# Tuning a minibinder against a YabP/YqfC family sporulation protein

The target sequence, from Bacillota: MPRDVALGESIITLTGKREMMVENYKGIVEYDENKLKIKTKHGFVELEGNKFLITYLTDDEIKVTGHIQHIKLENLI

Our starting binder, 73 residues long: QDDWKEVELNALDKKLKVKVGDGNAEIILGDDDDDDFPDIIRIIISDDGSYVILIIQDKDGKEYEYIIRLKKQ

Predicted structure:
């Protein structure tokens, strides 16, 4: 079975220096200009930086712009 | 001993730091005004959470894949 099909993996894509897409998330825990924390199937993804702005949001996709400095993947196991 | 490890991504001629330990991973991005910053960084969290795939595409279109296994100590 292909990895990215029907499995529900969470995918974080940084394009260039200032754009990030998060796919297949379960909820938003915290959001401000310095932090975006997202619940995933197994744990949390925390983005840290500045000037964060959610530009696109659907049931399972988040697009964020800003200055991204750290990505923390927490409690995955 | 600490389980955190730094991984230097030599193919980018740039240090992208990854710390791994205690069921966590942290990806530390360098100064974002550097012209050599990768065009695409993709992080795939496996379905069971036990590993993370880091896919990096540089400006020449070359793709590098790293598999980071998570463990608790």
């Amino acid at each position: 079975m292909p990895r990215d099909v029907a499995l529900g993996e969470s995918i974080i894509t940084l394009t260039g220096k200032r754009e990030m897409m998060v796919e297949n998330y379960k909820g938003i825990v915290e959001y401000d200009e310095n932090k975006l924390k997202i619940k995933t199937k197994h744990g949390f993804v925390e983005l840290e930086g500045n000037k964060f702005l959610i530009t696109y949001l659907t049931d399972d996709e988040i697009k964020v712009t800003g200055h991204i400095q750290h990505i923390k993947l927490e409690n995955l196991i | 001993q600490d389980d955190w490890k730094e991984v230097e991504l030599n193919a980018l001629d740039k240090k992208l730091k990854v710390k791994v330990g205690d069921g966590n991973a942290e990806i530390i991005l360098g100064d974002d005004d550097d012209d050599d910053f990768p065009d695409i960084i993709r992080i795939i969290i496996s379905d069971d959470g036990s590993y993370v795939i880091l896919i990096i595409q540089d400006k020449d279109g070359k793709e590098y894949e790293y598999i980071i296994r998570l463990k608790k100590q």

The site is built around two target strands. The binder's second strand pairs with target residues Gln69 to Leu73, its third strand follows target Ser10 to Gly16, and its loops reach toward either end. Every structure and binding effect here is inferred by computation, not observed.

All mutations are in the binder, and we compare each mutant with the template, the best design so far.

## The paired strands and their neighbors

We begin with alanine 25 to valine, glutamate 26 to phenylalanine, aspartate 39 to asparagine and leucine 70 to phenylalanine. The combination is predicted to be helpful and becomes the template. On the second strand, Val25 still meets target Leu73, while Phe26 covers target His70 as well as Lys72. Positions 39 and 70 keep their partners. Broader nonpolar packing may explain the gain, though we cannot credit one mutation.

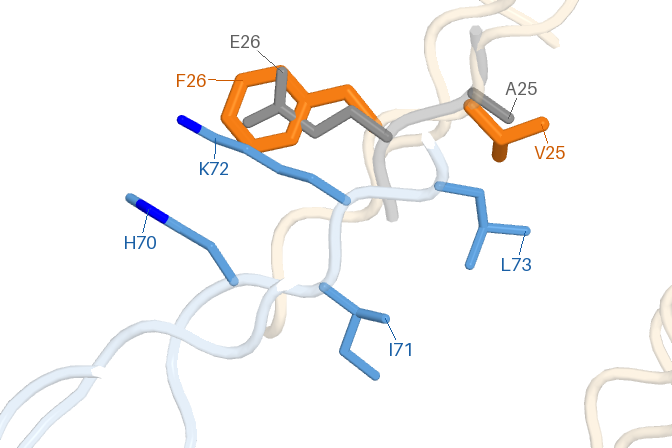
Alanine 25 to valine and glutamate 26 to phenylalanine beside target His70 to Leu73, with old side chains gray, new ones orange and target residues blue. Throughout, dashed lines are the polar contacts of just the one model drawn; only those that persist from model to model count as bonds in the text.

Next come isoleucine 27 to asparagine, leucine 29 to valine, glycine 30 to serine and lysine 72 to glutamate. This mutant is far inferior by the score. Backbone bonds to target Ile71 and Gln69 pass from binder positions 27 and 29 to 28 and 30, and those from positions 23 to 25 vanish. The second strand apparently slips by one residue when its hydrophobic face is weakened.

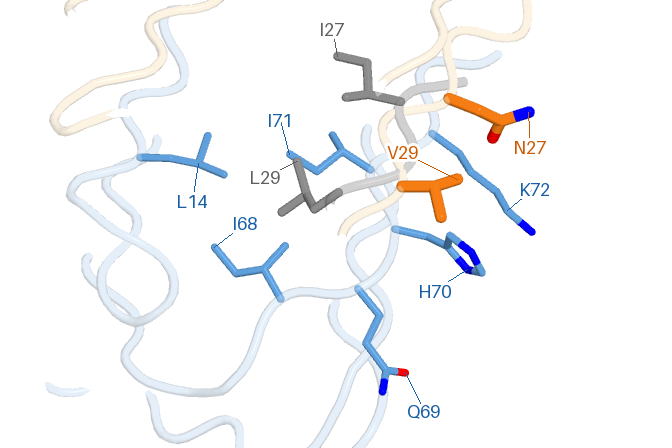
Leucine 29 to valine and isoleucine 27 to asparagine, near target Leu14 and Ile68 to Lys72.

Now take glutamate 8 to lysine, isoleucine 28 to threonine, glycine 49 to proline and phenylalanine 70 back to leucine. The result is superior by the score, and we carry all four forward. Thr28 still rests against target His70, and its polar side chain adds a hydrogen bond. In the loops, Pro49 settles against target His42, which glycine only grazed, and Leu70 keeps target Leu76 but releases Ile77. Position 8 stays outside the interface.

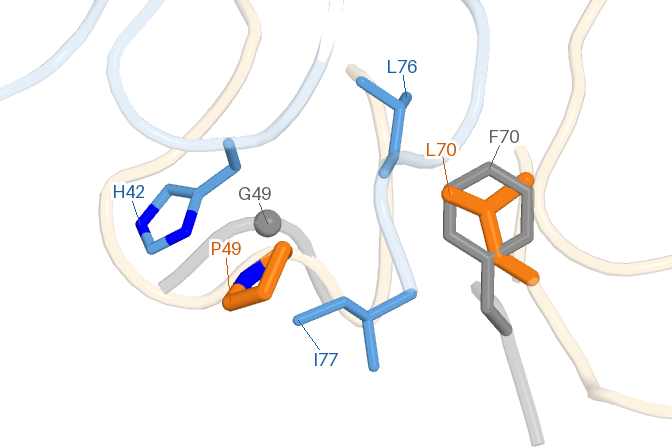
Glycine 49 to proline and phenylalanine 70 to leucine, with target His42, Leu76 and Ile77.

What about isoleucine 27 to methionine, isoleucine 41 to tyrosine, isoleucine 45 to asparagine and lysine 72 to arginine? Together they are predicted to be very harmful, and the binder can no longer be placed reliably. The three strand isoleucines lay against target Ile71, Leu14, Leu73 and Leu76. Added bulk or polarity could disrupt that greasy surface, but the culprit is unresolved.

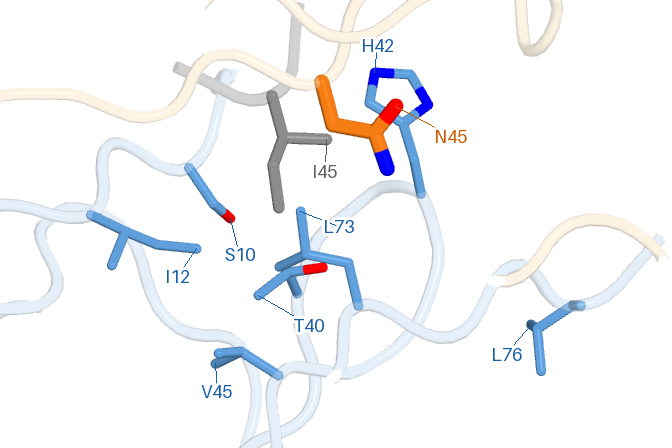
Isoleucine 45 to asparagine, with target Ser10, Ile12, Leu73 and Leu76.

Aspartate 13 to glutamate with aspartate 32 to lysine is predicted to be harmless, and the template stays. Loop position 32 goes from brushing target Lys17 to a backbone hydrogen bond with it, while position 13 remains unengaged.

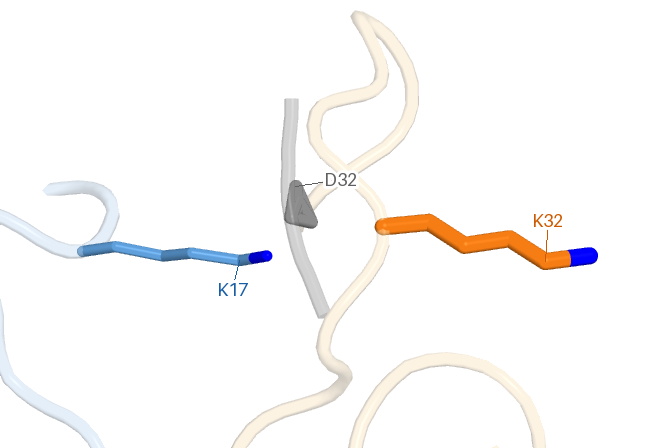
Aspartate 32 to lysine, beside target Lys17.

Aspartate 2 to proline with valine 52 to isoleucine is superior by the score, giving us a new template. On the fourth strand, Ile52 meets target Leu73 just as valine did. Its extra carbon may fill the space better, or Pro2, away from the target, may stiffen its loop. The contacts cannot tell us which.

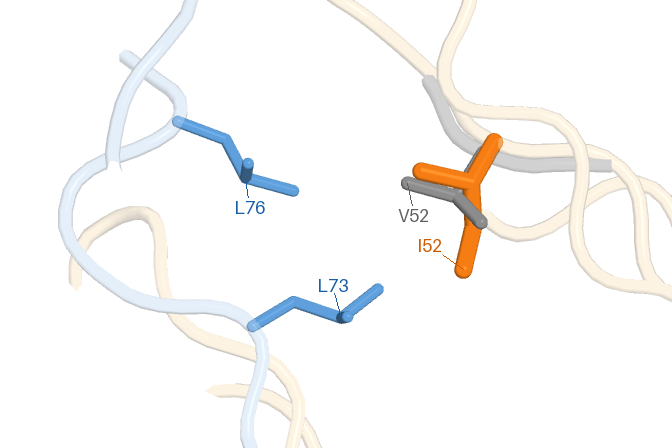
Valine 52 to isoleucine, near target Leu73 and Leu76.

Valine 25 back to alanine, with isoleucine 41 to glutamate, is predicted to be harmful. Both keep their backbone bonds, but binder Leu29 leaves target Leu14, and binder Phe37 leaves target Gly16 and Lys17. A charge beside that target leucine plausibly unsettles the surrounding packing.

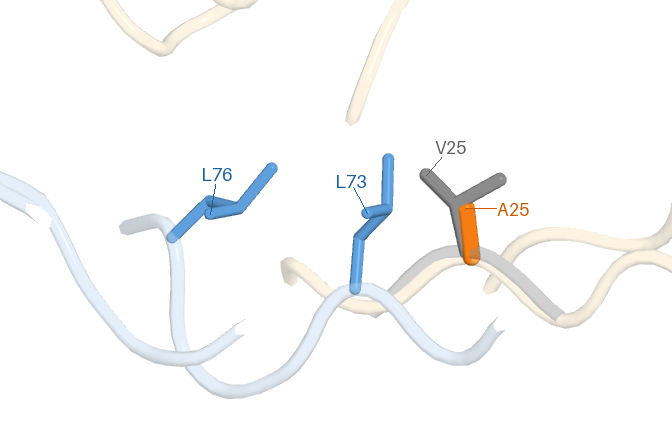
Valine 25 to alanine, near target Leu73 and Leu76.

## The acidic loop and the strand ends

Aspartate 31 to glycine and aspartate 35 to proline leave the score about level, so neither is kept. Neither aspartate had a lasting target partner, and Gly31 adds only a backbone bond to target Lys17.

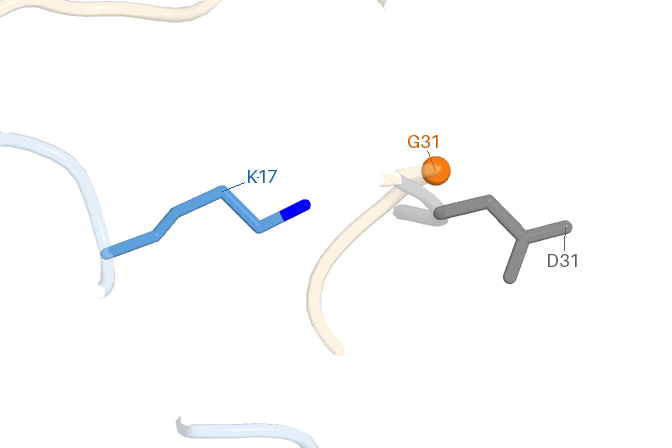
Aspartate 31 to glycine, beside target Lys17.

Consider isoleucine 41 to valine with proline 49 to glutamate. The pair is inferior by the score. Val41 keeps its backbone bond to target Leu14 and nestles against it. Position 49 trades target Ile77 for contacts that include hydrogen bonds along target Thr40 to Gly43. Yet binder Ile27 loses its packing with target Ile71, and binder Asp47 its bond to target His42. New hydrogen bonds need not mean a better design.

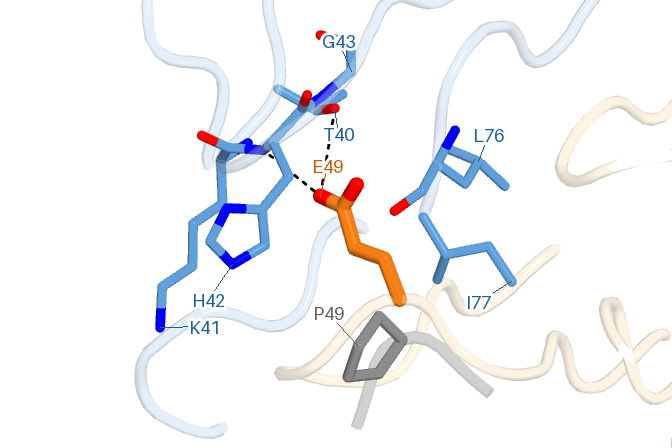
Proline 49 to glutamate, with target Thr40 to Gly43, Leu76 and Ile77.

Another mutant combines aspartate 34 to alanine, phenylalanine 37 to tyrosine, isoleucine 41 to asparagine and isoleucine 52 to leucine. It is predicted to be harmful. Tyr37 gives up phenylalanine's hold on target Gly16 and Lys17, and Leu52 only skims target Leu73. Asn41 stays paired, but its strand loses hydrogen bonds to target Gly16 and Thr13, suggesting a general loosening.

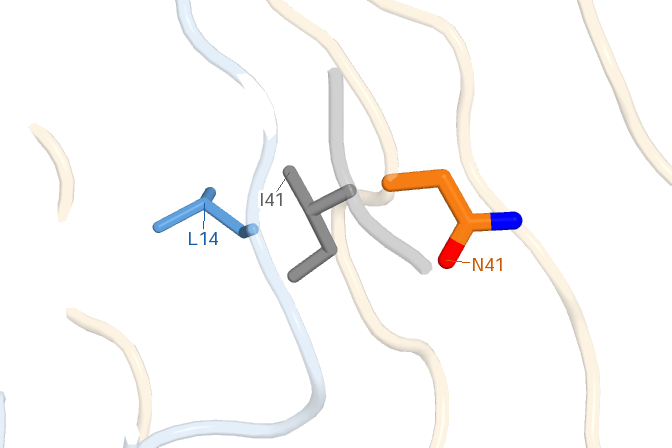
Isoleucine 41 to asparagine, beside target Leu14.

With asparagine 24 to aspartate and isoleucine 41 to valine, we get a design that is inferior by the score. Their bonds to target Asn75 and Leu14 survive, although binder Gly23 loses its own to target Asn75. Both mutants carrying Val41 fall short, which casts suspicion on it without isolating it.

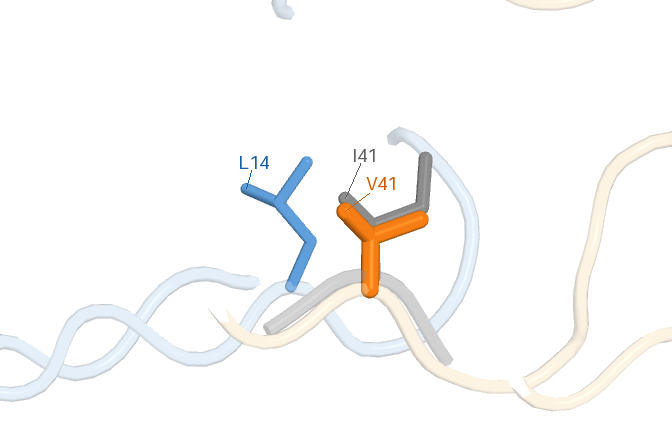
Isoleucine 41 to valine, beside target Leu14.

Phenylalanine 26 to leucine, aspartate 32 to lysine, phenylalanine 37 to lysine and lysine 72 to leucine are jointly predicted to be harmful. Leu26 no longer reaches target His70, Lys37 loses target Gly16, and Leu72 lets go of target Ile77. Position 32 exchanges the current template's salt bridge with target Arg18 for contacts with target His67 and Ile68. The loss of two broad aromatic faces may be part of the cost.

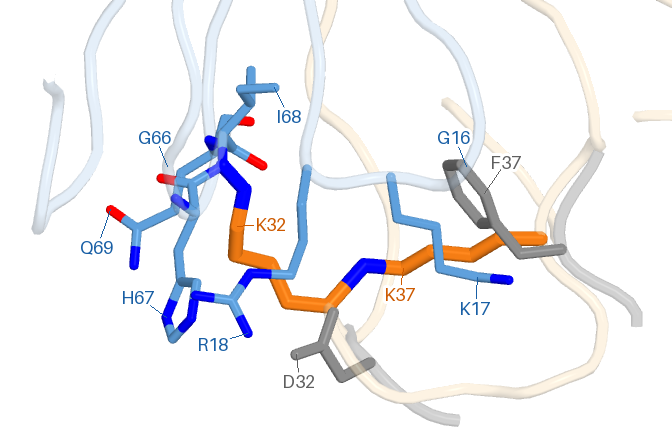
Aspartate 32 to lysine and phenylalanine 37 to lysine, with target Gly16 to Arg18 and Gly66 to Gln69.

Glycine 30 to glutamate with aspartate 32 to lysine is predicted to be harmless, leaving the template unchanged. Position 30 has no stable partner either way. The salt bridge to target Arg18 disappears, so it seems dispensable.

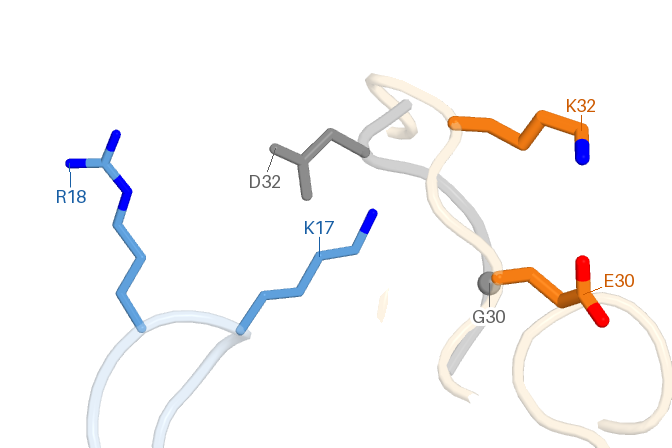
Aspartate 32 to lysine and glycine 30 to glutamate, near target Lys17 and Arg18.

## Around the rim of the site

For aspartate 32 to serine with leucine 70 to isoleucine, the score hardly moves, and we keep the template. Ser32 replaces the salt bridge with a backbone bond to target Lys17. Ile70, similarly hydrophobic to leucine, covers the same target Leu76 and Ile77.

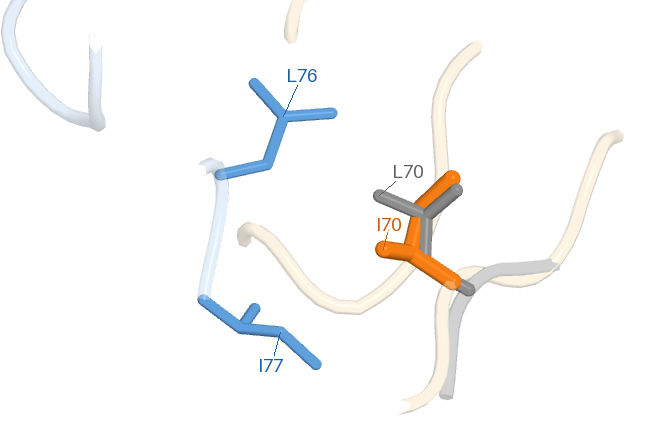
Leucine 70 to isoleucine, with target Leu76 and Ile77.

We turn to glycine 23 to tyrosine and arginine 42 to valine. This mutant is far inferior by the score and yields no trustworthy arrangement of the complex. Gly23 bonded to the backbone of target Asn75 and Leu76, while Arg42 engaged target Ile11 and Thr13. The loop may need glycine's flexibility, and valine's side chain cannot hydrogen-bond, so either mutation could be responsible.

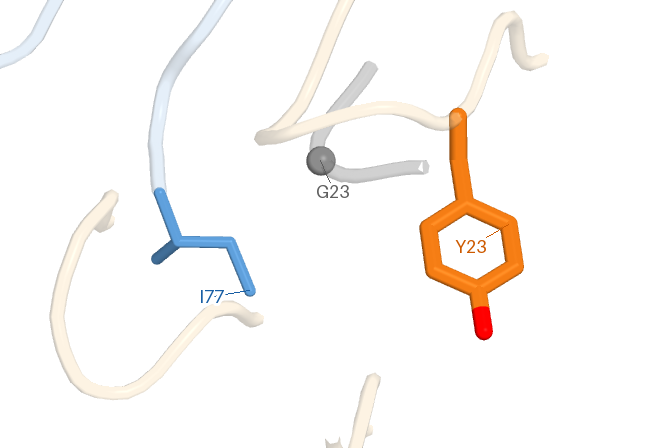
Glycine 23 to tyrosine near target Ile77, with the mutant laid onto the template's pose.

Now try asparagine 24 to isoleucine, phenylalanine 26 to tryptophan, isoleucine 27 to tyrosine and aspartate 47 to histidine. The set is predicted to be harmful. Trp26 adds a hydrogen bond to target His70 and Tyr27 reaches target Leu73, but Ile24 swaps its bond to target Asn75 for nearby packing. His47 loses target Leu7 and Gly8 and, lacking a negative charge, the salt bridge to target Lys41. Those losses may outweigh the gains.

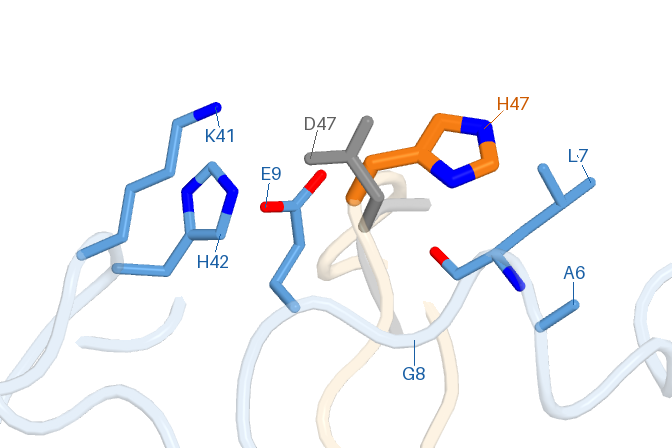
Aspartate 47 to histidine, with target Ala6 to Glu9, Lys41 and His42.

Proline 2 to lysine, phenylalanine 37 to lysine, lysine 62 to asparagine and lysine 72 to leucine make a mutant that is far inferior by the score. Lys37 scarcely reaches target Lys17, where phenylalanine lay, and Leu72 again loses target Ile77. Positions 2 and 62 have no lasting target contacts, so the interface may explain only part of so large a drop.

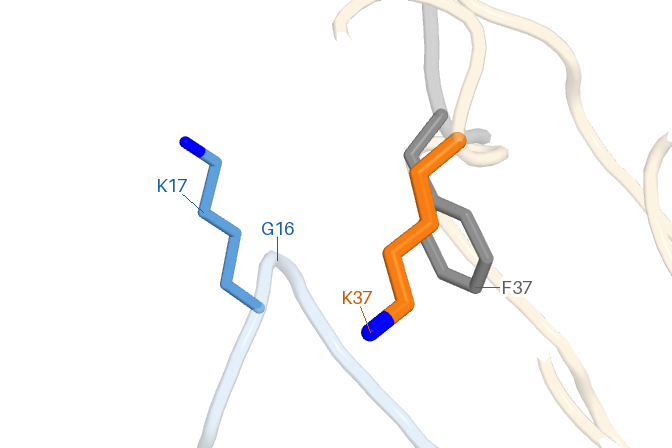
Phenylalanine 37 to lysine, near target Gly16 and Lys17.

## What this surface wants

The best design overall: QPDWKEVKLNALDKKLKVKVGDGNVFITLGDDDDDDFPNIIRIIISDDPSYIILIIQDKDGKEYEYIIRLKKQ

It is far superior to the start by the score, with a confidently modelled interface. It carries Pro2, Lys8, Val25, Phe26, Thr28, Asn39, Pro49 and Ile52.

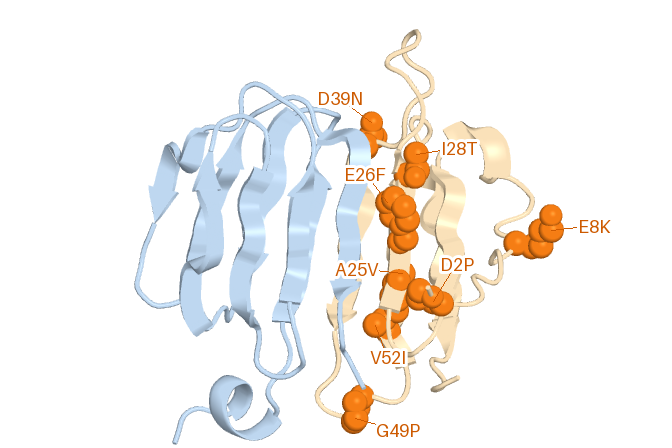
The whole final complex, with the target pale blue, the binder pale orange and side chains that differ from the start as orange spheres.

The predictions favor two binder strands paired in register with the target, backed by aliphatic side chains. Binder Val25, Ile27, Leu29, Ile43, Ile45 and Ile52 cover target Ile12, Leu14, Ile68, Ile71, Leu73 and Leu76. Beside target His70, the favored binder has an aromatic ring at 26 and a small hydrogen-bonding residue at 28. Around the rim, it keeps glycine at 23, phenylalanine at 37, arginine at 42, an acid at 47, a hydrophobic residue at 70 and lysine at 72.

Because mutations came in groups, these individual preferences remain inferences. Binder position 32 appears tolerant, whereas every mutant replacing Ile27, Phe37 or Ile41 fares worse. Above all, the predictions argue against putting polar residues into the hydrophobic face, or gaining peripheral contacts at the expense of strand pairing and the packing behind it.